User: The target is a beta-lactamase from Bacillaceae: MKIEELRDRLSNELAGCKGRASLFLEIEGSIIESNSNVVYQSASLIKLLILFEALRLIEAGKLQKDKIVTIKESDKIGDTGVLQAMKVKQLTVEDLLSLMIIVSDNSATNLLIDLIGINSINSAITMIGMKNSILQRKMLDFDAIQSGHDNFTSAADIALCLKEAVAGGSLNKHSKNTFFSFLLQQQFKEKLPFYLDDTLLKIGNKTGELPGVEHDCGIISYGKKQAFIVVLIDGLSEPESGKTAIRQIGKHVNRFITGISTETDHI

The starting binder is a nanobody, numbered sequentially along its chain: DVQLQASGGGSVQAGGSLRLSCVASQNISGFFPMGWYRQVPGSQRERVALILLEYAIYAGSVEGRFTISRDNAKNSIYLQMNNLKPEDSAVYYCRAVLEDNYWGQGTQVTVSS

Co-folded model of the target and the binder:
């Protein structure tokens, strides 16, 4: 499959989506974009920026990865994650960062926002040049949402974050490896990674979900190459429609990288 | 008062394998994290692996080479260490997180070039 066939296949998947979709893909020196600067609710993709700033602070010695964080019962919020089901009263910063990324734990996320600070995280967003992104609320802060304070991003901005985190100058090699390692250990693989061949590819992803919103983004490492992909979808009446579109995008990217085709088996 | 007993350390050549075991003195449910840490003299302990509920988390330096597992029937966790490297040489400690942090005695792992 050549890059132009990939572009056409991705364009067809986006056009067939029953929501408002955007794409950023950087692969083998090419960039394929669709509405990549359009602003979306970030959902849990904003957690990538919390991880980025946390690693920057740890590298600078301003935050200790082994620092103990006390967990009160009031800190345990329902919804996504596992911390509300655990009986622990303390975890390290490193433990909380792991939970925030691999199972999108909202309790861990809000504790980390308190520890790091919204202003510190938004300064990192500005430093990366993410002009359509902002953190304005904690997870499950419905009062903030009703007053118009939400978390926003774009596909291009998430791609900037991913590229800066693993290939840019902001983090040292150890921190870059840590960032990618957390994404590699993602437990929610039902969207972008679903049709990607993990026997040939290293796939790190981060999901986002809200009512009517299905997002996924990732870094695909193969040989000495990396691909960066972001898919944002909102306006969905049915979540499965969005998840299916993201899976198909991943399937086309898999064919491009691996060369496996199901439609052109000529004798 | 939970006691943790770690074992399975030893000497091995680079590329070799070892399996560490940690036995708890009482039943620890999956609602409490357990893990493996390692320490080189003069350094702080570093987290190698953590298991919580059915999820496992690894240090980036060991991901794909090490596997943590839990056997509730034996009150045990394990660390399978494959493709060992000289930089994996350390004292390995198991950890259980209940009301407090409980640590086992260390077991030495030595990987020669």
């Amino acid at each position: 499959m050549k890059i132009e066939e990939l572009r056409d296949r991705l364009s067809n998947e986006l056009a067939g989506c029953k929501g408002r979709a955007s794409l950023f893909l950087e692969i083998e020196g090419s960039i394929i974009e669709s509405n990549s600067n359009v602003v979306y609710q970030s959902a849990s993709l904003i957690k990538l920026l919390i991880l980025f700033e946390a690693l920057r602070l740890i590298e600078a010695g301003k935050l200790q990865k082994d620092k103990i964080v006390t967990i009160k019962e009031s800190d345990k919020i329902g919804d996504t994650g596992v911390l509300q089901a655990m009986k622990v009263k303390q975890l390290t910063v490193e433990d909380l960062l792991s939970l925030m990324i691999i199972v999108s734990d909202n309790s861990a996320t809000n504790l980390l926002i308190d520890l790091i600070g919204i202003n510190s995280i938004n300064s990192a967003i500005t430093m990366i040049g993410m002009k359509n992104s902002i953190l304005q609320r904690k997870m499950l802060d419905f009062d903030a949402i009703q007053s118009g304070h939400d978390n926003f991003t774009s596909a291009a901005d998430i791609a900037l974050c991913l590229k800066e985190a693993v290939a840019g100058g902001s983090l040292n090699k150890h921190s870059k490896n840590t960032f990618f390692s957390f994404l590699l250990q993602q437990q929610f693989k039902e969207k972008l990674p679903f049709y990607l061949d993990d026997t040939l590819l290293k796939i790190g992803n981060k999901t986002g979900e809200l009512p009517g919103v299905e997002h996924d983004c990732g870094i695909i490492s193969y040989g000495k190459k990396q691909a960066f992909i972001v898919v944002l979808i909102d306006g969905l009446s049915e979540p499965e429609s969005g998840k299916t579109a993201i899976r198909q995008i991943g399937k086309h990217v898999n064919r491009f990288i691996t060369g496996i085709s199901t439609e052109t088996d000529h004798i | 008062d939970v006691q943790l007993q770690a074992s399975g350390g030893g000497s091995v050549q680079a590329g070799g394998s070892l399996r560490l075991s940690c036995v708890a003195s009482q039943n620890i449910s999956g609602f409490f994290p357990m893990g493996w840490y390692r320490q080189v003299p003069g350094s702080q302990r570093e987290r190698v692996a953590l298991i919580l509920l059915e999820y496992a988390i690894y240090a980036g330096s060991v991901e794909g080479r090490f596997t943590i597992s839990r056997d509730n029937a034996k009150n045990s966790i394990y660390l399978q260490m494959n493709n060992l490297k000289p930089e994996d040489s350390a004292v390995y400690y198991c950890r259980a997180v209940l009301e407090d942090n409980y640590w086992g005695q260390g077991t030495q792992v030595t990987v020669s070039s």

How does it sit?

Model: Every structure and outcome here is computed, not measured. The binder's CDR2 residues Leu52, Leu53, Tyr55 and Ile57 cover a nonpolar patch that includes target Val82, Met86, Leu99, Ile102 and Val103. CDR1 and CDR3 meet the target's loop and strand from Met86 to Gln90, while binder Arg47 and Arg95 form salt bridges with target Asp95. Each trial is compared with the reference, the best design so far.

User: What does Phe31 to Ile in CDR1 do?

Model: Predicted binding is greatly reduced, and the model finds no reliable placement. Phe31 only grazes target Ala85, Met86 and Lys87, so its contacts hardly explain this; the ring may support the shape of CDR1.

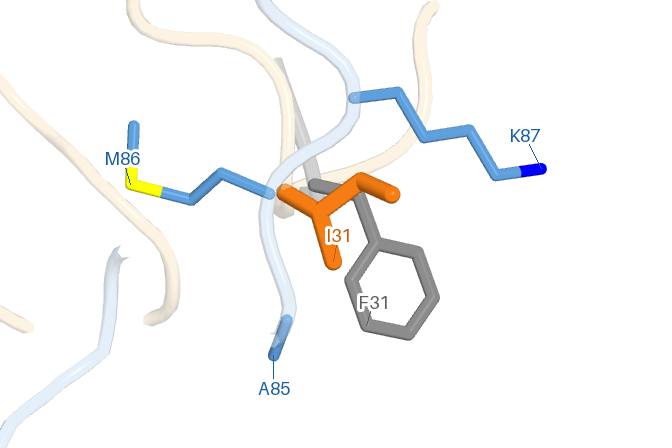
Phe31 to Ile, overlaid on the reference pose near target Ala85, Met86 and Lys87, with the old side chain gray, the new orange and the target blue. In every panel, a dashed line is a polar contact in that particular model; some don't hold up in repeat predictions, and the text doesn't count them.

User: And Leu52 to Met in CDR2?

Model: Predicted binding is improved. Leu52 touches target Met86 and Leu99; methionine keeps only Leu99, while binder Ile57 gains target Phe182. A flexible, unbranched side chain may let CDR2 settle better on the helices. This becomes the reference.

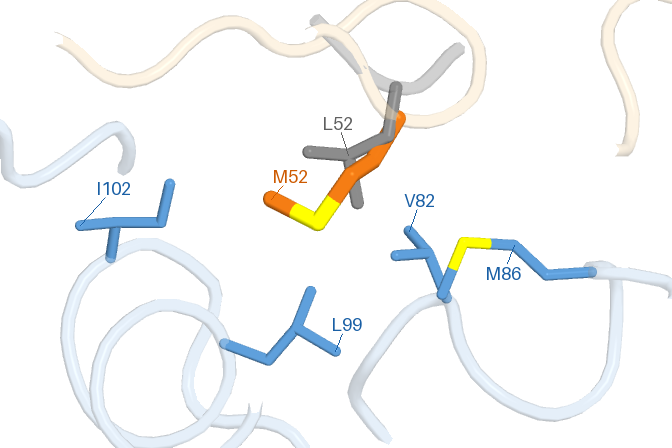
Leu52 to Met, with target Val82, Met86, Leu99 and Ile102.

User: What about Glu99 to Leu in CDR3?

Model: It is strongly disfavored by the calculation. Glu99 has a backbone-mediated hydrogen bond to target Gln90, whereas the variant has no dependable pose. Leucine could make backbone bonds too, so the cause is unclear.

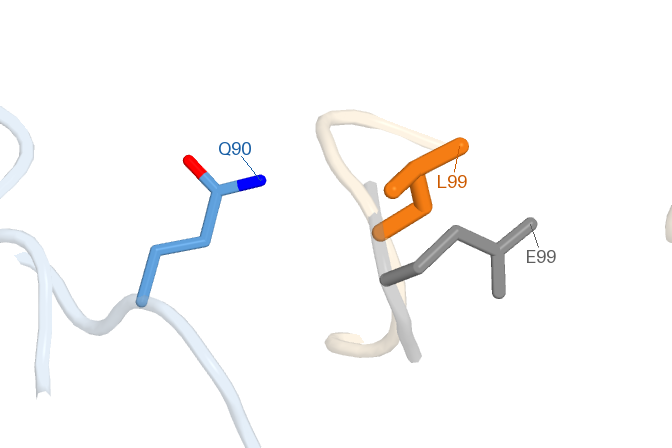
Glu99 to Leu, overlaid on the reference pose near target Gln90.

User: How does Tyr55 to Pro in CDR2 fare?

Model: The variant is far less likely to bind, by the model, and cannot be placed confidently. Tyr55 lies against target Val82, Val103 and Gln187. Proline probably cannot cover that surface and may also distort the loop.

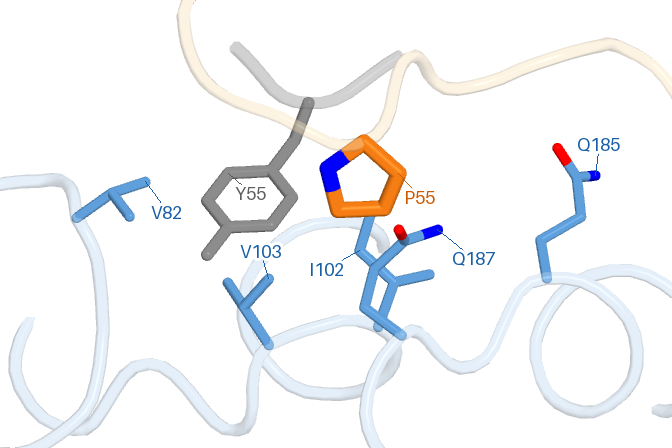
Tyr55 to Pro, overlaid on the reference pose near target Val82, Ile102, Val103, Gln185 and Gln187.

User: Phe32 to Leu, in CDR1?

Model: This is expected to hurt badly. Phe32 rests against target Lys87, and with leucine the pose becomes uncertain. A flat ring may suit the lysine's long side chain better.

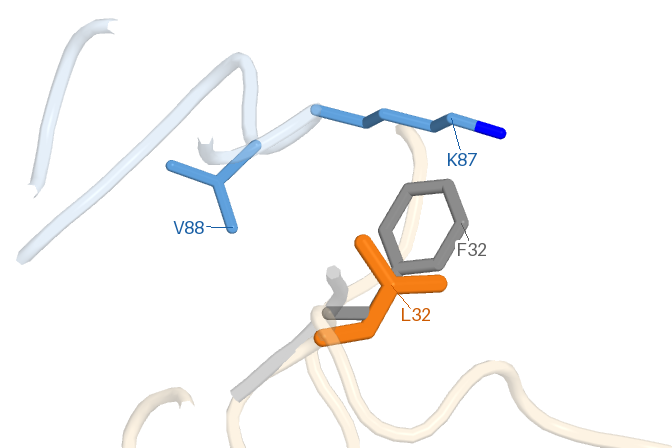
Phe32 to Leu, with target Lys87 and Val88.

User: What happens with Tyr55 to Phe?

Model: Predicted binding is reduced. The ring still meets target Val82, Val103 and Gln187. Binder Phe32 gains target Val88, but binder Ile57 loses target Phe182. The hydroxyl seems useful, although no hydrogen bond accounts for that.

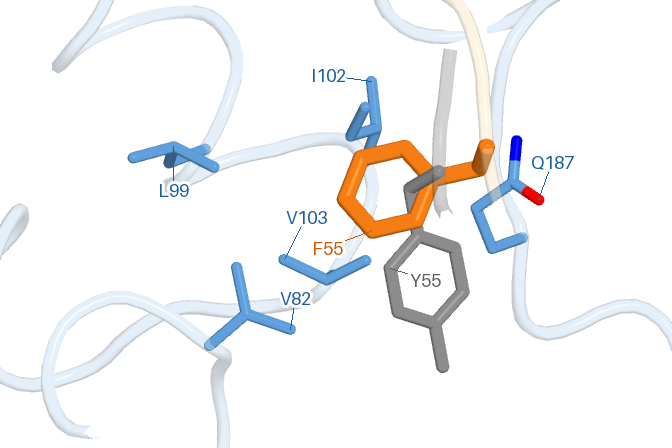
Tyr55 to Phe, with target Val82, Leu99, Ile102, Val103 and Gln187.

User: And Asp100 to Arg in CDR3?

Model: The calculation strongly disfavors it and yields no trustworthy pose. Asp100 only brushes target Gln90, but a positive charge may be unwelcome near target Lys87 and Lys89.

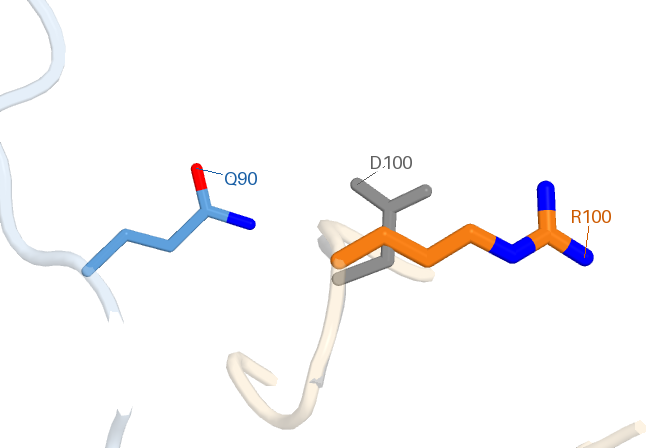
Asp100 to Arg, overlaid on the reference pose near target Gln90.

User: What about Glu99 to Leu together with Asp100 to Glu?

Model: Predicted binding is sharply reduced. Both original residues sit by target Gln90, and the variant has no settled position. Leucine alone fares similarly, so this says little about Glu100.

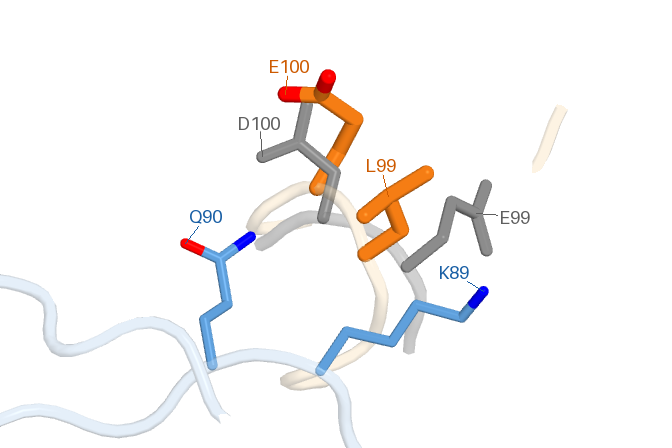
Glu99 to Leu and Asp100 to Glu, overlaid on the reference pose near target Lys89 and Gln90.

User: And Pro33 to Leu in CDR1 together with Glu99 to Leu?

Model: The pair is strongly favored by the calculation and becomes the reference. Pro33 lies against target Met86 and Val88, whereas Leu33 only skims target Leu91 and Asp95. Binder Phe32 moves from target Lys87 to the nonpolar Val82, Leu83 and Met86. Binder Leu99 now rests on target Lys87 and Lys89 and forms backbone-to-backbone hydrogen bonds with Lys89 and Gln90. Binder Phe31 loses its backbone bond to target Lys87, and binder Arg47 its salt bridge to target Asp95.

Removing proline may free CDR1 to bury Phe32, leaving room for CDR3. Glu99 to Leu depends on this partner mutation, but Pro33 to Leu is not tried alone, so their shares are unknown.

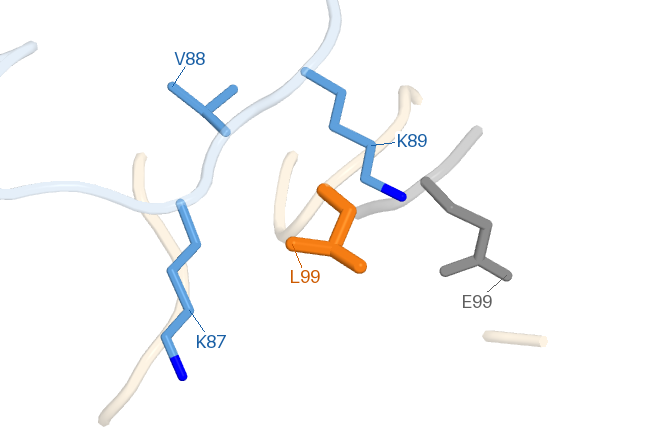
Glu99 to Leu, with target Lys87, Val88 and Lys89.

User: How about Tyr58 to Arg in CDR2 with Asn101 to Phe in CDR3?

Model: Together they are expected to hurt considerably. Position 58 keeps its backbone hydrogen bond to target Gln185. Phe101 touches target Gln90, Leu91 and Thr92 but gives up the hydrogen bond from Asn101 to the Gln90 backbone. Neither mutation can be blamed separately.

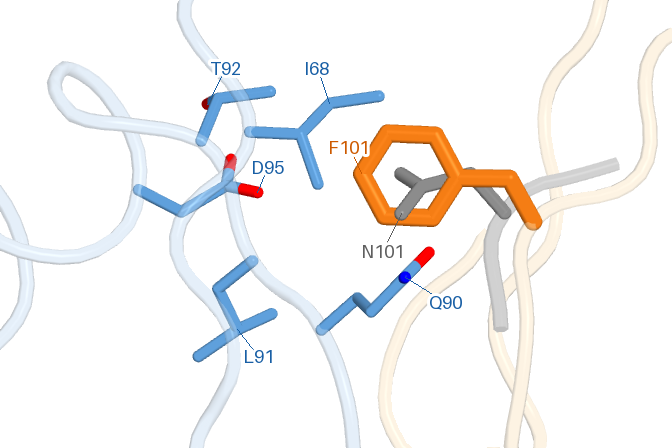
Asn101 to Phe, with target Ile68, Gln90, Leu91, Thr92 and Asp95.

User: What does Arg95 to His in CDR3 do?

Model: By the model, binding becomes much less likely, with no convincing pose. Arg95 forms a salt bridge with target Asp95, which the shorter, mostly neutral histidine probably cannot maintain.

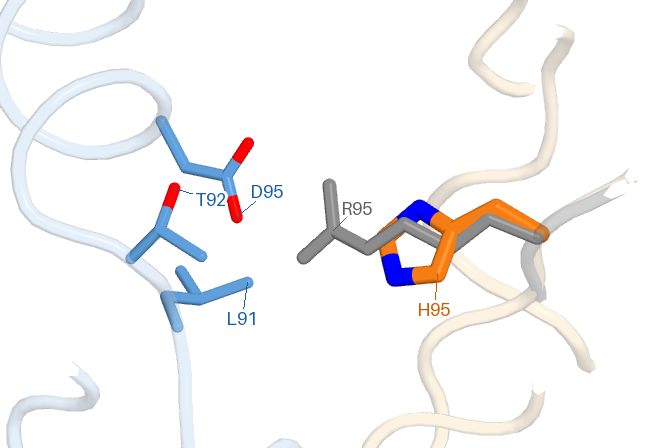
Arg95 to His, overlaid on the reference pose near target Leu91, Thr92 and Asp95.

User: And Asp100 to Glu by itself?

Model: It is expected to help, and is carried into the reference. Asp100 scarcely reaches target Lys89 and Gln90, while glutamate lies against Gln90, plausibly because it offers the same charge with more reach. Framework Gln44 also gains a hydrogen bond to target Gln64, while binder Asn101 loses its bond to the target's Gln90 backbone.

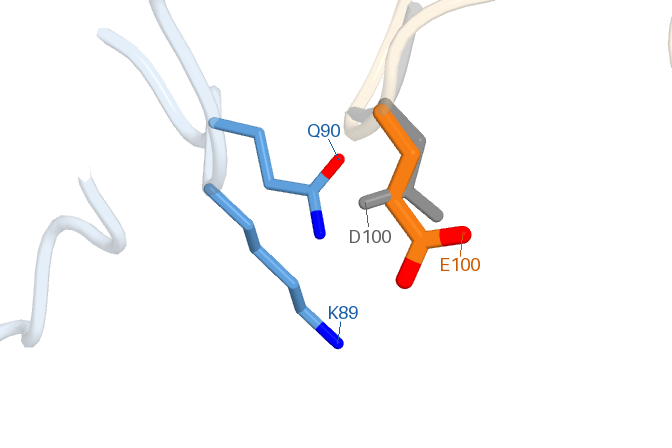
Asp100 to Glu, with target Lys89 and Gln90.

User: What about Asn101 to Gln?

Model: Predicted binding is essentially unchanged, so the reference stays. Asn101 lightly touches target Ile68 and Gln90. The longer glutamine makes fuller contact with Ile68, to no evident benefit.

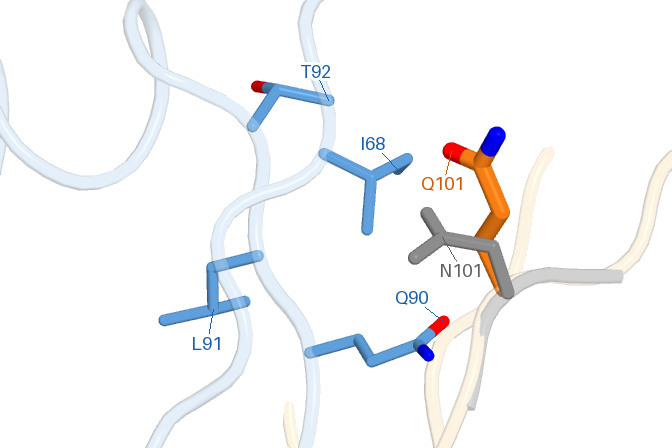
Asn101 to Gln, with target Ile68, Gln90, Leu91 and Thr92.

User: Tyr55 to Gly?

Model: The calculation heavily disfavors it, and placement becomes unreliable. Tyr55 here covers target Val103 and Gln187. Glycine has no side chain to do so and may loosen CDR2.

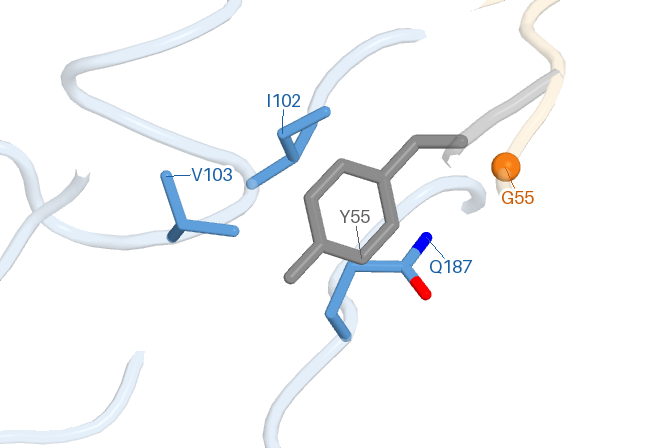
Tyr55 to Gly, overlaid on the reference pose near target Ile102, Val103 and Gln187.

User: And Leu53 to Asn in CDR2?

Model: Predicted binding is greatly reduced. Both residues touch target Val82 and Met86, so the likely cost is chemical: a polar amide must shed water to sit against nonpolar side chains.

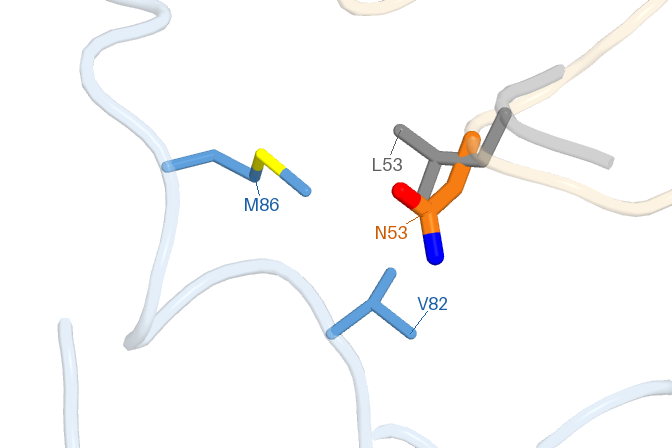
Leu53 to Asn, with target Val82 and Met86.

User: Which design comes out best?

Model: The one carrying Pro33 to Leu, Leu52 to Met, Glu99 to Leu and Asp100 to Glu. Its predicted binding is much improved over the start, and its interface is modelled with confidence.

Its sequence is: DVQLQASGGGSVQAGGSLRLSCVASQNISGFFLMGWYRQVPGSQRERVALIMLEYAIYAGSVEGRFTISRDNAKNSIYLQMNNLKPEDSAVYYCRAVLLENYWGQGTQVTVSS

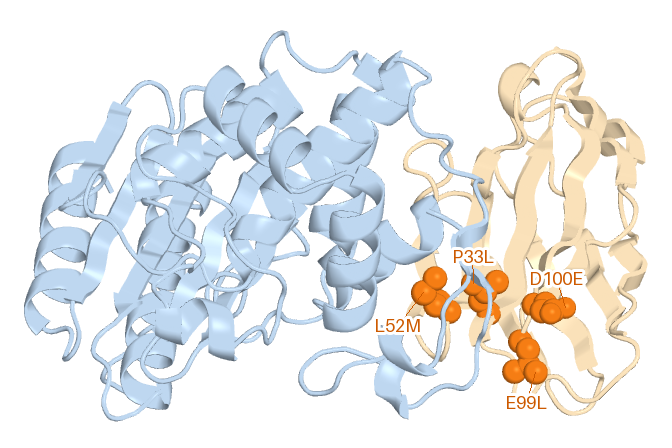
The whole final complex, with the target pale blue, the binder pale orange and side chains that differ from the start as orange spheres.

User: What does this target want from a binder?

Model: The predictions favor nonpolar cover for its hydrophobic patch. Binder Phe32 sits among target Val82, Leu83, Met86, Val88, Leu91 and Leu99, supported by a flexible Met52, a nonpolar Leu53, Ile57 against target Ile102, and Tyr55 over target Val103 and Gln187.

Around the patch, they favor binder Arg95 paired with target Asp95, an acidic Glu100 beside target Gln90, and binder Leu99 bonding backbone to backbone with target Lys89 and Gln90, provided Leu33 accompanies it. Binder position 101 tolerates either amide.

In the backgrounds tried, they disfavor swapping binder Phe31 or Phe32 for aliphatic residues, a polar residue at 53, replacing Tyr55 even with phenylalanine, histidine at 95 and arginine at 100.